# Designing a minibinder for a type 1 fimbrial protein

The target is a type 1 fimbrial protein from Enterobacterales.

Target sequence: MLSQLKLGIMKYNKSSVLALLLFSPCILAQTCTSNDKCSVGVDFKGNYLEKTCDVSINNGSMYETVVLPVISVTTLDHEGAEAGSQLFSITLKNCPTNKAISLYFASTSAGVDALTGNLPNAKGADYSEHVEVRLRNSESQQMLVDDPESNQNYDVSLSGDVTHYYMASYYAAENTQVTAGLLNTSAAIVVSYK

Starting binder: MTYRERAEAIADKVGRERIPGAKPDAVFEPFGESPGKKVFLIIMVLPEDDPDEPPIYYKITVTLEKDRETGEVDVDVDIEEL

Folding the sequences together gives this model.
């Protein structure tokens, strides 16, 4: 079972330059060894327009893949179940110290489920059905994708470099049983300056 | 006291003993554990004395599991530098 959640940065430019979201599916294929034991990986990848902060995901680049742990579908046994949590970090570097800075997640071509606020899975015969990815900020609050008010504050008053941790988890989105399969999704990182 | 509050108290005590000066940064509760088991991930941040050095992050994992036969809550604590 191969699963991917892609993260990247989207940066808003005052000179009307379009933010470019570039993502590359780096699919790590994994196979189920039994009906109840499947492995999934989630890759996060995106692109941004640089203005003031530089973005580092998991102490790496502005594009990174977050791989969620392998879980059994039986751990997602009812609508609203979450499982398979994976921590990742986002560091904002060289930020302007005189601004109120926050970070939220926006949808990519992978989309968003507006009813749950989660990232939907890719569609296809090889993909798990009825599963989504839920994101949580460092206060353990769900981050609703495409909601700028659902954000993480970055206090850069003492340093232009600040790190926060986030959690990605599988989420059982429907009454219908989650099926075994691959997971591949993505989100854009948006940095807000006030 | 909730399991979350107990886990935070344990992490605070362990943090003072094992990584003195570290402060809590985030608390996550990973889901999908077995019945009677709760896991909490407490992120701790330790500033360096040298302001040019980045702070050090630690993950304290607190596992609370109720023993079905005795009813007692077993506690396991792990510390990992991130």
């Amino acid at each position: 079972m191969l699963s991917q959640l892609k993260l990247g940065i989207m940066k808003y430019n005052k000179s009307s330059v379009l933010a470019l979201l570039l993502f590359s599916p780096c699919i790590l294929a994994q196979t189920c060894t039994s009906n109840d034991k499947c492995s999934v990986g989630v890759d996060f990848k995106g692109n941004y327009l640089e203005k003031t902060c530089d973005v580092s995901i998991n102490n790496g680049s502005m594009y990174e893949t977050v791989v969620l742990p392998v879980i059994s579908v039986t751990t997602l046994d009812h609508e609203g179940a979450e499982a398979g949590s994976q921590l990742f970090s986002i560091t904002l570097k060289n930020c302007p110290t005189n601004k109120a800075i926050s970070l939220y997640f926006a949808s990519t071509s992978a989309g968003v489920d507006a009813l749950t606020g989660n990232l939907p899975n890719a569609k296809g015969a090889d993909y798990s059905e009825h599963v989504e990815v839920r994101l949580r900020n460092s206060e353990s609050q769900q981050m609703l994708v495409d909601d700028p008010e659902s954000n993480q504050n970055y206090d850069v008053s003492l340093s232009g470099d600040v790190t926060h941790y986030y959690m990605a988890s599988y989420y059982a989105a429907e009454n219908t049983q989650v099926t075994a399969g691959l997971l591949n999704t993505s989100a854009a990182i948006v940095v807000s300056y006030k | 006291m909730t399991y979350r509050e107990r886990a935070e108290a344990i992490a605070d005590k362990v943090g003072r003993e094992r990584i003195p000066g570290a402060k809590p940064d985030a608390v996550f509760e990973p889901f999908g554990e077995s019945p009677g088991k709760k896991v909490f991930l407490i992120i701790m941040v330790l500033p360096e004395d040298d302001p040019d050095e980045p702070p050090i992050y630690y993950k304290i994992t607190v596992t609370l599991e109720k023993d079905r036969e005795t009813g007692e809550v077993d506690v396991d604590v792990d510390i990992e530098e991130l």

Every structure and binding outcome described here is a computational prediction, not a measurement.

## The binder's first and third strands

How do E29R and K59D together affect the binder's recognition of the target?

Prediction: Recognition suffers badly compared with the starting design. The binder's Glu29, in its first strand, only grazes target Ser140 and Met167, while Lys59, in its third, rests against target Leu87. Both mutations reverse a charge, and the variant has no reliable binding pose. Aspartate may be a poor neighbour for leucine, but neither mutation can be blamed separately.

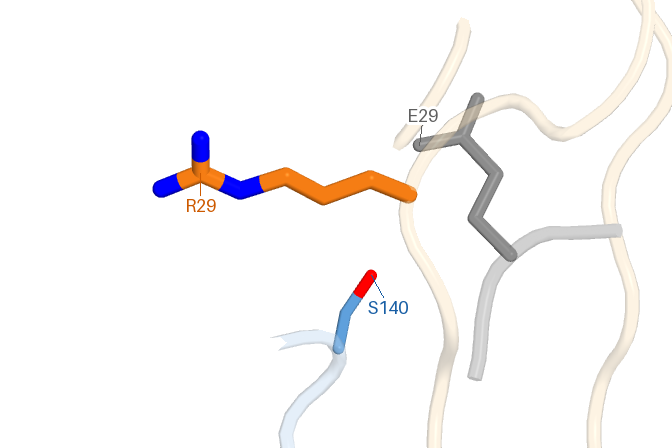
E29R beside target Ser140, with the old side chain in gray, the new one in orange and the target in blue. These views use one predicted model apiece and draw its polar contacts as dashes; the text counts only contacts that most of the models share.

Is F28Y with K59F expected to raise affinity?

Prediction: No, affinity falls sharply. In the starting design, the binder's first-strand Phe28 nestles among target Leu87, Asn137, Ser138, Tyr165, Tyr166 and Met167. The variant adds a hydroxyl to this ring and replaces the flexible Lys59 with a bulky aromatic residue. No dependable pose emerges, and either change could be responsible.

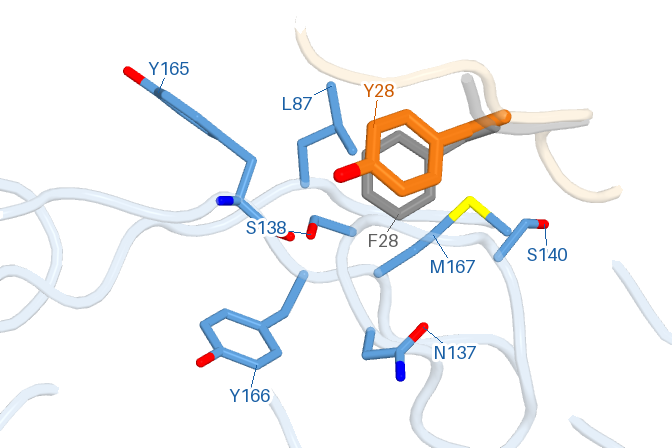
F28Y laid onto the earlier design's pose, among target Leu87, Asn137, Ser138, Ser140, Tyr165, Tyr166 and Met167.

Is the V27I variant a stronger or weaker binder than the best design so far?

Prediction: Neither, it is about on par. Valine and isoleucine at this first-strand position both merely brush target Ser138 and Ser140, so the extra carbon seems to find little to do. The starting design stays.

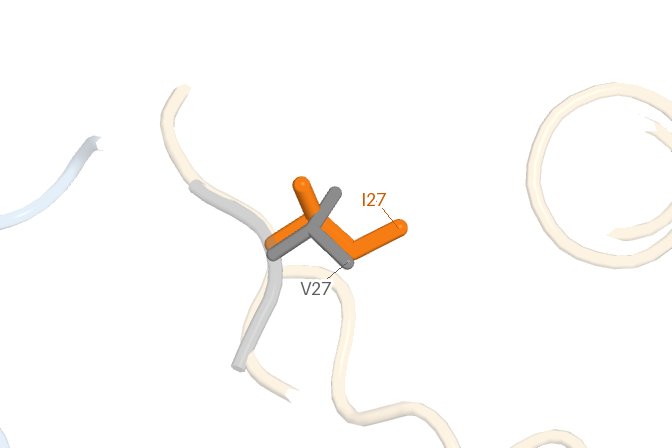
V27I, with no target residue close enough to be drawn.

## Around the target's Tyr165

What does L82Y do to recognition of the target?

Prediction: Recognition suffers. Leu82, the binder's last residue, lies in a loop and leans on target Tyr165. With tyrosine there, the binder cannot be placed with confidence. The longer, more polar side chain may fit this spot less well than leucine does.

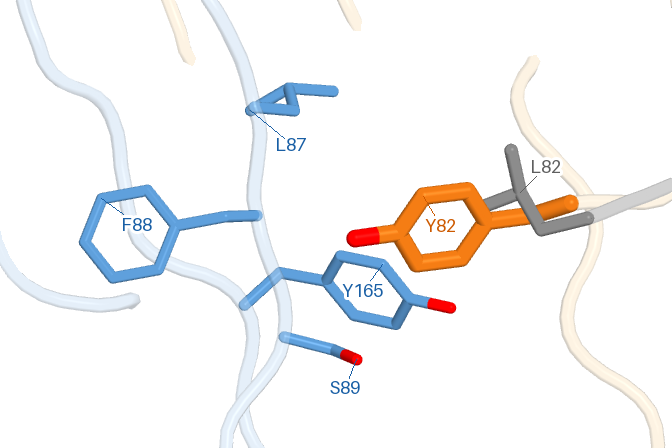
L82Y laid onto the earlier design's pose, near target Leu87, Phe88, Ser89 and Tyr165.

Is Y57T expected to be a gain-of-affinity mutation?

Prediction: No, it reduces affinity. The binder's Tyr57 extends from the third strand to pack against target Thr163 and Tyr165. Threonine suits a strand and keeps a hydroxyl, but is probably too short to cover both residues. The variant's pose is uncertain.

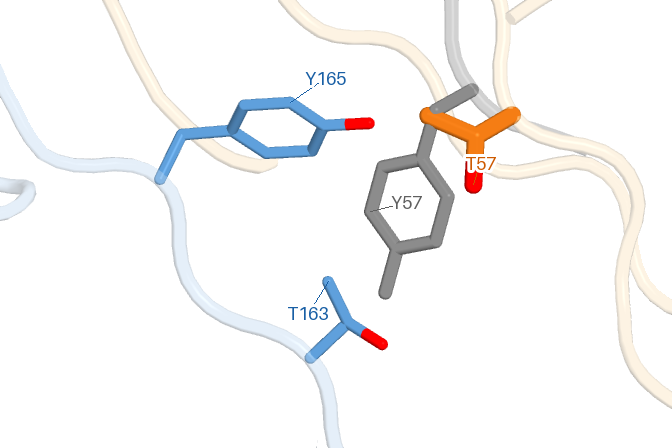
Y57T beside target Thr163 and Tyr165.

Does the Y57L variant bind more or less strongly than the best design so far?

Prediction: Less strongly. Leucine is larger and more hydrophobic than threonine, yet it too gives no trustworthy pose. Together, these variants suggest that target Thr163 and Tyr165 favor the reach and flat face of an aromatic ring. The starting design remains the best so far.

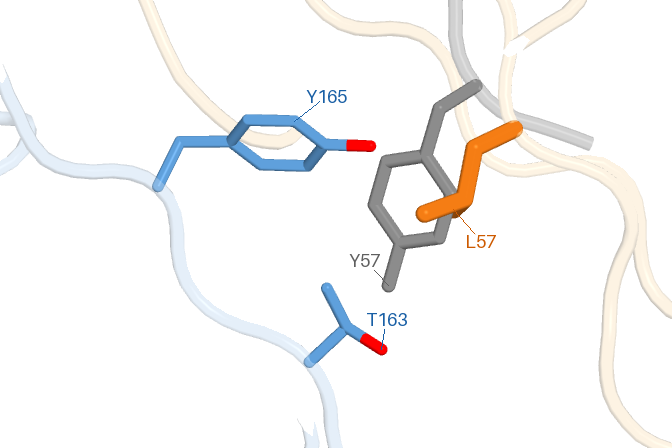
Y57L beside target Thr163 and Tyr165.

## The binder's loop and neighbouring strands

How does S34P affect recognition of the target?

Prediction: Recognition improves. Neither serine nor proline at this loop position makes lasting contact with the target, but the backbone of the binder's nearby Phe31 gains a hydrogen bond to target Ser85. Proline restricts backbone motion, so it may help by holding the loop in a useful shape. S34P is carried forward.

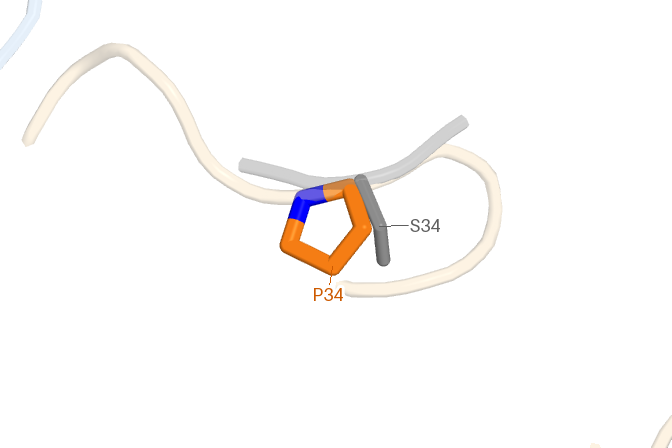
S34P, with no target residue near enough to be shown.

Is I43V expected to increase affinity?

Prediction: No, affinity drops relative to the S34P design. The binder's Ile43, in the second strand, packs against target Tyr165, and valine does too. Valine is one carbon smaller, but the contacts offer no clear explanation for the loss. Ile43 stays.

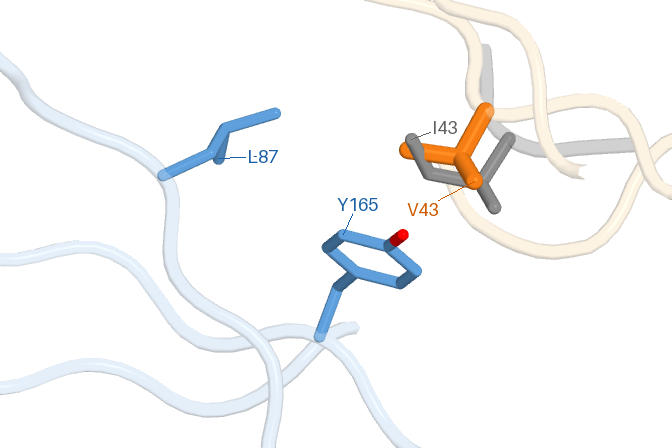
I43V near target Leu87 and Tyr165.

Is the P30D variant a stronger or weaker binder than the best design so far?

Prediction: Much stronger. The binder's Pro30, in the first strand, only skims target Ser85 and Met167, whereas aspartate forms a hydrogen bond to Ser85. The binder's Phe28 also gains packing against target Ser140, although the bond between the Phe31 backbone and Ser85 disappears. A carboxylate is a good partner for a serine hydroxyl, and removing proline may also let the strand settle more comfortably. P30D joins S34P in the best design so far.

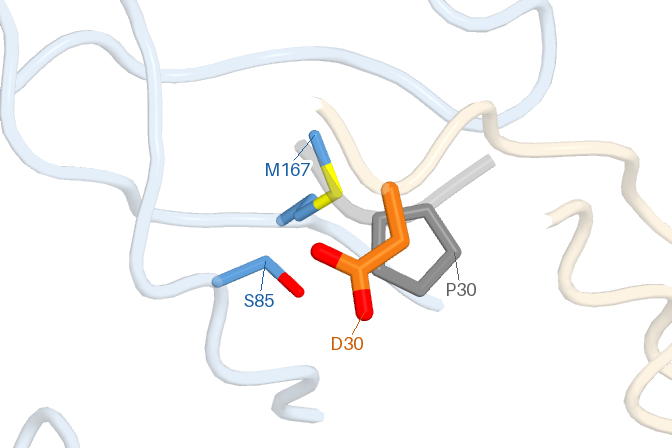
P30D beside target Ser85 and Met167.

What effect does D25E have on recognition?

Prediction: Recognition looks essentially the same. The binder's first-strand Asp25 makes only glancing contact with target Ser138, Thr163 and His164. The longer glutamate reaches His164, packing against it and forming a hydrogen bond. These new contacts bring no clear benefit here, and the mutation is not kept.

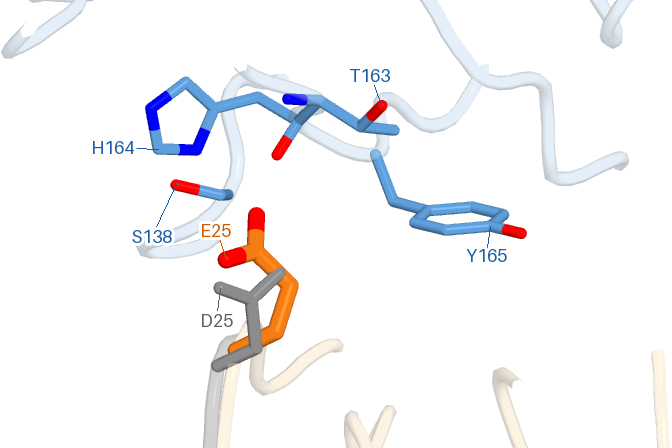
D25E near target Ser138, Thr163, His164 and Tyr165.

## The Phe28 pocket and its surroundings

Are F28P and Y57I together expected to improve affinity?

Prediction: No, they reduce it greatly, leaving no convincing pose. The binder loses both the Phe28 ring, which fills the site around target Leu87 and Met167, and the Tyr57 ring, which covers target Thr163 and Tyr165. Proline also lacks the backbone NH that strands use for hydrogen bonding. Both mutations are plausible liabilities, but their shares cannot be separated.

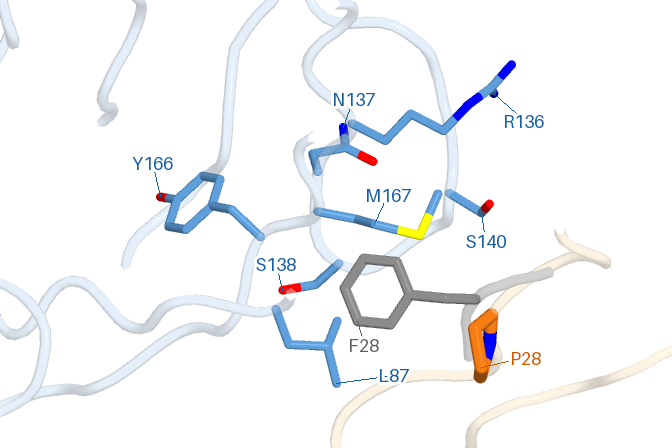
F28P laid onto the earlier design's pose, among target Leu87, Arg136, Asn137, Ser138, Ser140, Tyr166 and Met167.

Does the G32S variant bind more or less strongly than the best design so far?

Prediction: Far less strongly. Gly32, in the binder's loop, makes a backbone-to-backbone hydrogen bond with target Glu82. Serine loses that bond and only grazes target Thr75, Glu82, Ala83 and Gly84, while the binder's Phe28 loses its packing against Ser140. Glycine probably allows a close approach or a backbone bend that a residue with a side chain struggles to match.

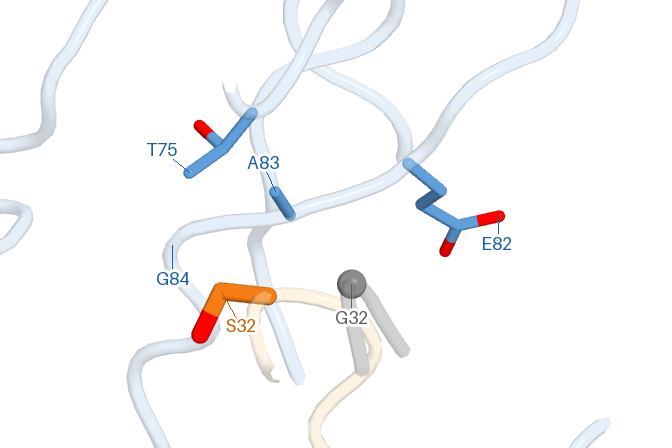
G32S near target Thr75, Glu82, Ala83 and Gly84.

How does F28Y, on its own, affect recognition?

Prediction: Recognition suffers badly. The binder's Tyr28 still packs against target Leu87, Asn137, Ser140 and Met167, and it forms hydrogen bonds to the backbone of Asn137 and Tyr165. However, it gives up phenylalanine's packing against Ser138, Tyr165 and Tyr166. Making room for the hydroxyl seems to cost more than the new bonds return. This mutation could also account for the earlier result with K59F, although that pair was made on the starting design.

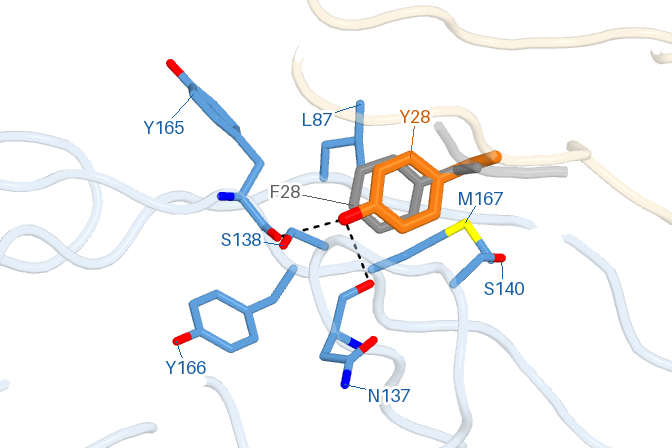
F28Y among target Leu87, Asn137, Ser138, Ser140, Tyr165, Tyr166 and Met167.

Is L41A expected to be a gain-of-affinity mutation?

Prediction: No, it lowers affinity. Leu41, in the binder's second strand, sits against target Leu87, which alanine can hardly reach. Shortening the side chain probably leaves this hydrophobic patch less well covered. The best design so far still carries just S34P and P30D.

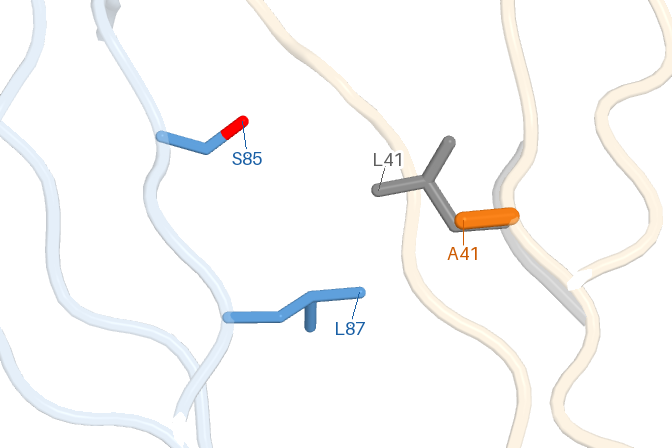
L41A near target Ser85 and Leu87.

## Along the target's Thr163–Tyr165 strand and Ser138 loop

Is the variant combining D25E and I43V a stronger or weaker binder than the best design so far?

Prediction: Stronger. The binder's Glu25 again packs against target His164 and hydrogen-bonds to it, and now also bonds to the backbone of Tyr165. Val43 keeps the contact with Tyr165 that isoleucine makes.

Separately, D25E makes little difference and I43V is unfavorable, though the latter was tried before P30D was present. Perhaps the smaller valine lets the binder shift so that glutamate reaches the target's backbone. The gain belongs to the pair in this setting, and both mutations are carried forward.

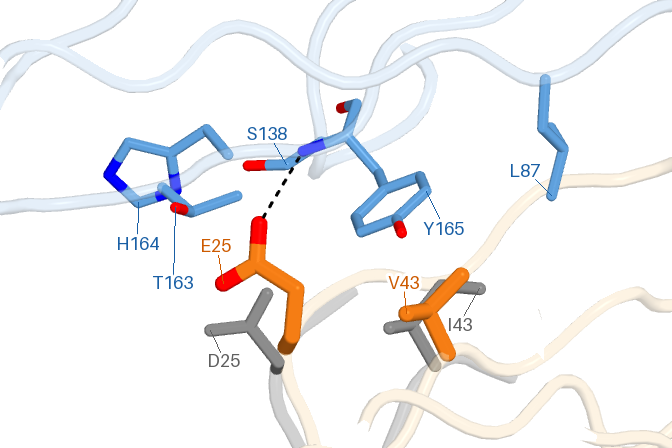
D25E and I43V near target Leu87, Ser138, Thr163, His164 and Tyr165.

What do E25Q and F28G together do to recognition?

Prediction: Recognition is greatly impaired. The binder's Gln25 bonds to the backbone of target Thr163 in place of glutamate's contacts with His164 and Tyr165. Gly28 leaves the pocket without a ring and only brushes target Ser140 and Met167.

Contacts with target Ser85 also rearrange. The binder's Asp30 trades its original hydrogen bond for packing and a bond to the serine's backbone, while the backbone of the binder's Glu29 gains a bond to Ser85. Emptying the pocket is a likely cause of the decline, but E25Q may contribute.

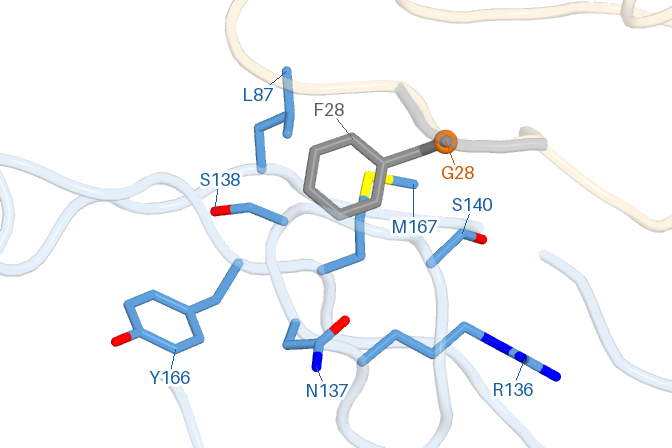
F28G among target Leu87, Arg136, Asn137, Ser138, Ser140, Tyr166 and Met167.

Is V27L with Y57N expected to raise affinity?

Prediction: No, affinity falls steeply. In the best design so far, the binder's Val27 makes a backbone-to-backbone hydrogen bond with target Ser138. Leu27 lacks this bond and only skims target Ser138, Glu139 and Ser140. The binder's Asn57 packs against target Tyr165 and hydrogen-bonds to it, but loses tyrosine's contact with Thr163.

Elsewhere, the binder's Glu25 gains a bond to target Ser138, and Phe28 gains packing against target Arg136, without rescuing the variant. The result fits the apparent preference for a ring at position 57, though the lost backbone bond could matter too.

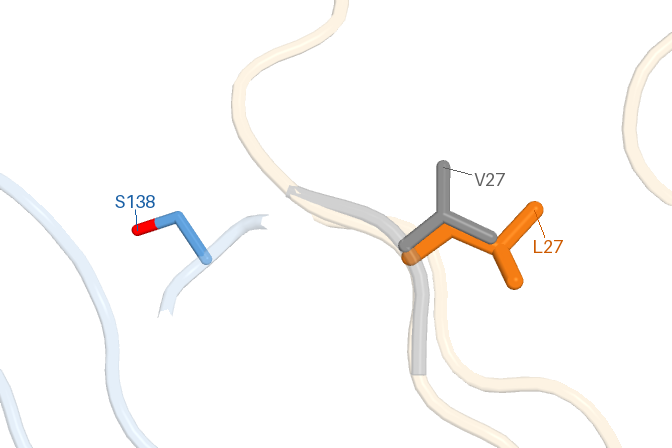
V27L beside target Ser138.

## What this target wants from a binder

The best design overall carries D25E, P30D, S34P and I43V. It is predicted to bind much better than the starting design, and its interface is modelled with confidence.

Final binder: MTYRERAEAIADKVGRERIPGAKPEAVFEDFGEPPGKKVFLIVMVLPEDDPDEPPIYYKITVTLEKDRETGEVDVDVDIEEL

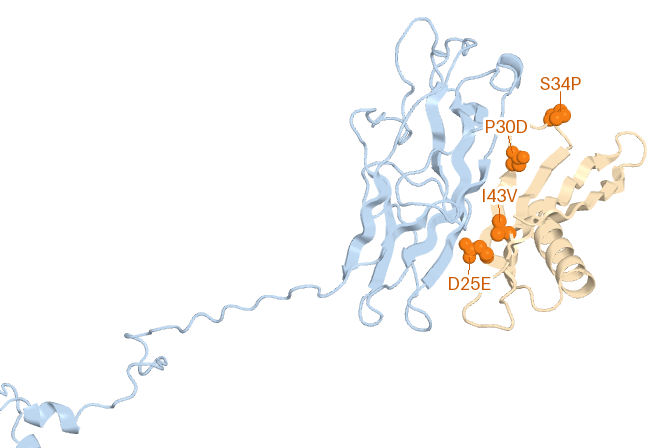
The whole final complex, with the target in pale blue, the binder in pale orange and the side chains that differ from the start as orange spheres.

The predictions favor phenylalanine at binder position 28, in the pocket lined by target Leu87, Asn137, Ser138, Ser140 and Tyr165 through Met167. Around it, they favor tyrosine at 57 against target Thr163 and Tyr165, leucine at 82 against Tyr165, and leucine at 41 against Leu87. The binder's Lys59 also rests on Leu87, but is never changed alone, so its requirements remain open.

For polar contacts, the predictions favor aspartate at binder position 30, facing target Ser85, and glutamate at 25, facing His164 and the Tyr165 backbone, when paired with valine at 43. In the loop, they favor glycine at 32, whose backbone bonds to target Glu82, and proline at 34, which seems to act indirectly. The binder's Phe31 adds packing against target Glu82, Arg136 and Met167, while Ala26 and the Val27 backbone engage Ser138.

The predictions argue against adding a hydroxyl to the binder's Phe28, giving Gly32 a side chain, shrinking Leu41 or Tyr57, and replacing Leu82 with tyrosine. They also suggest that new hydrogen bonds are a poor trade here when they come at the expense of close packing.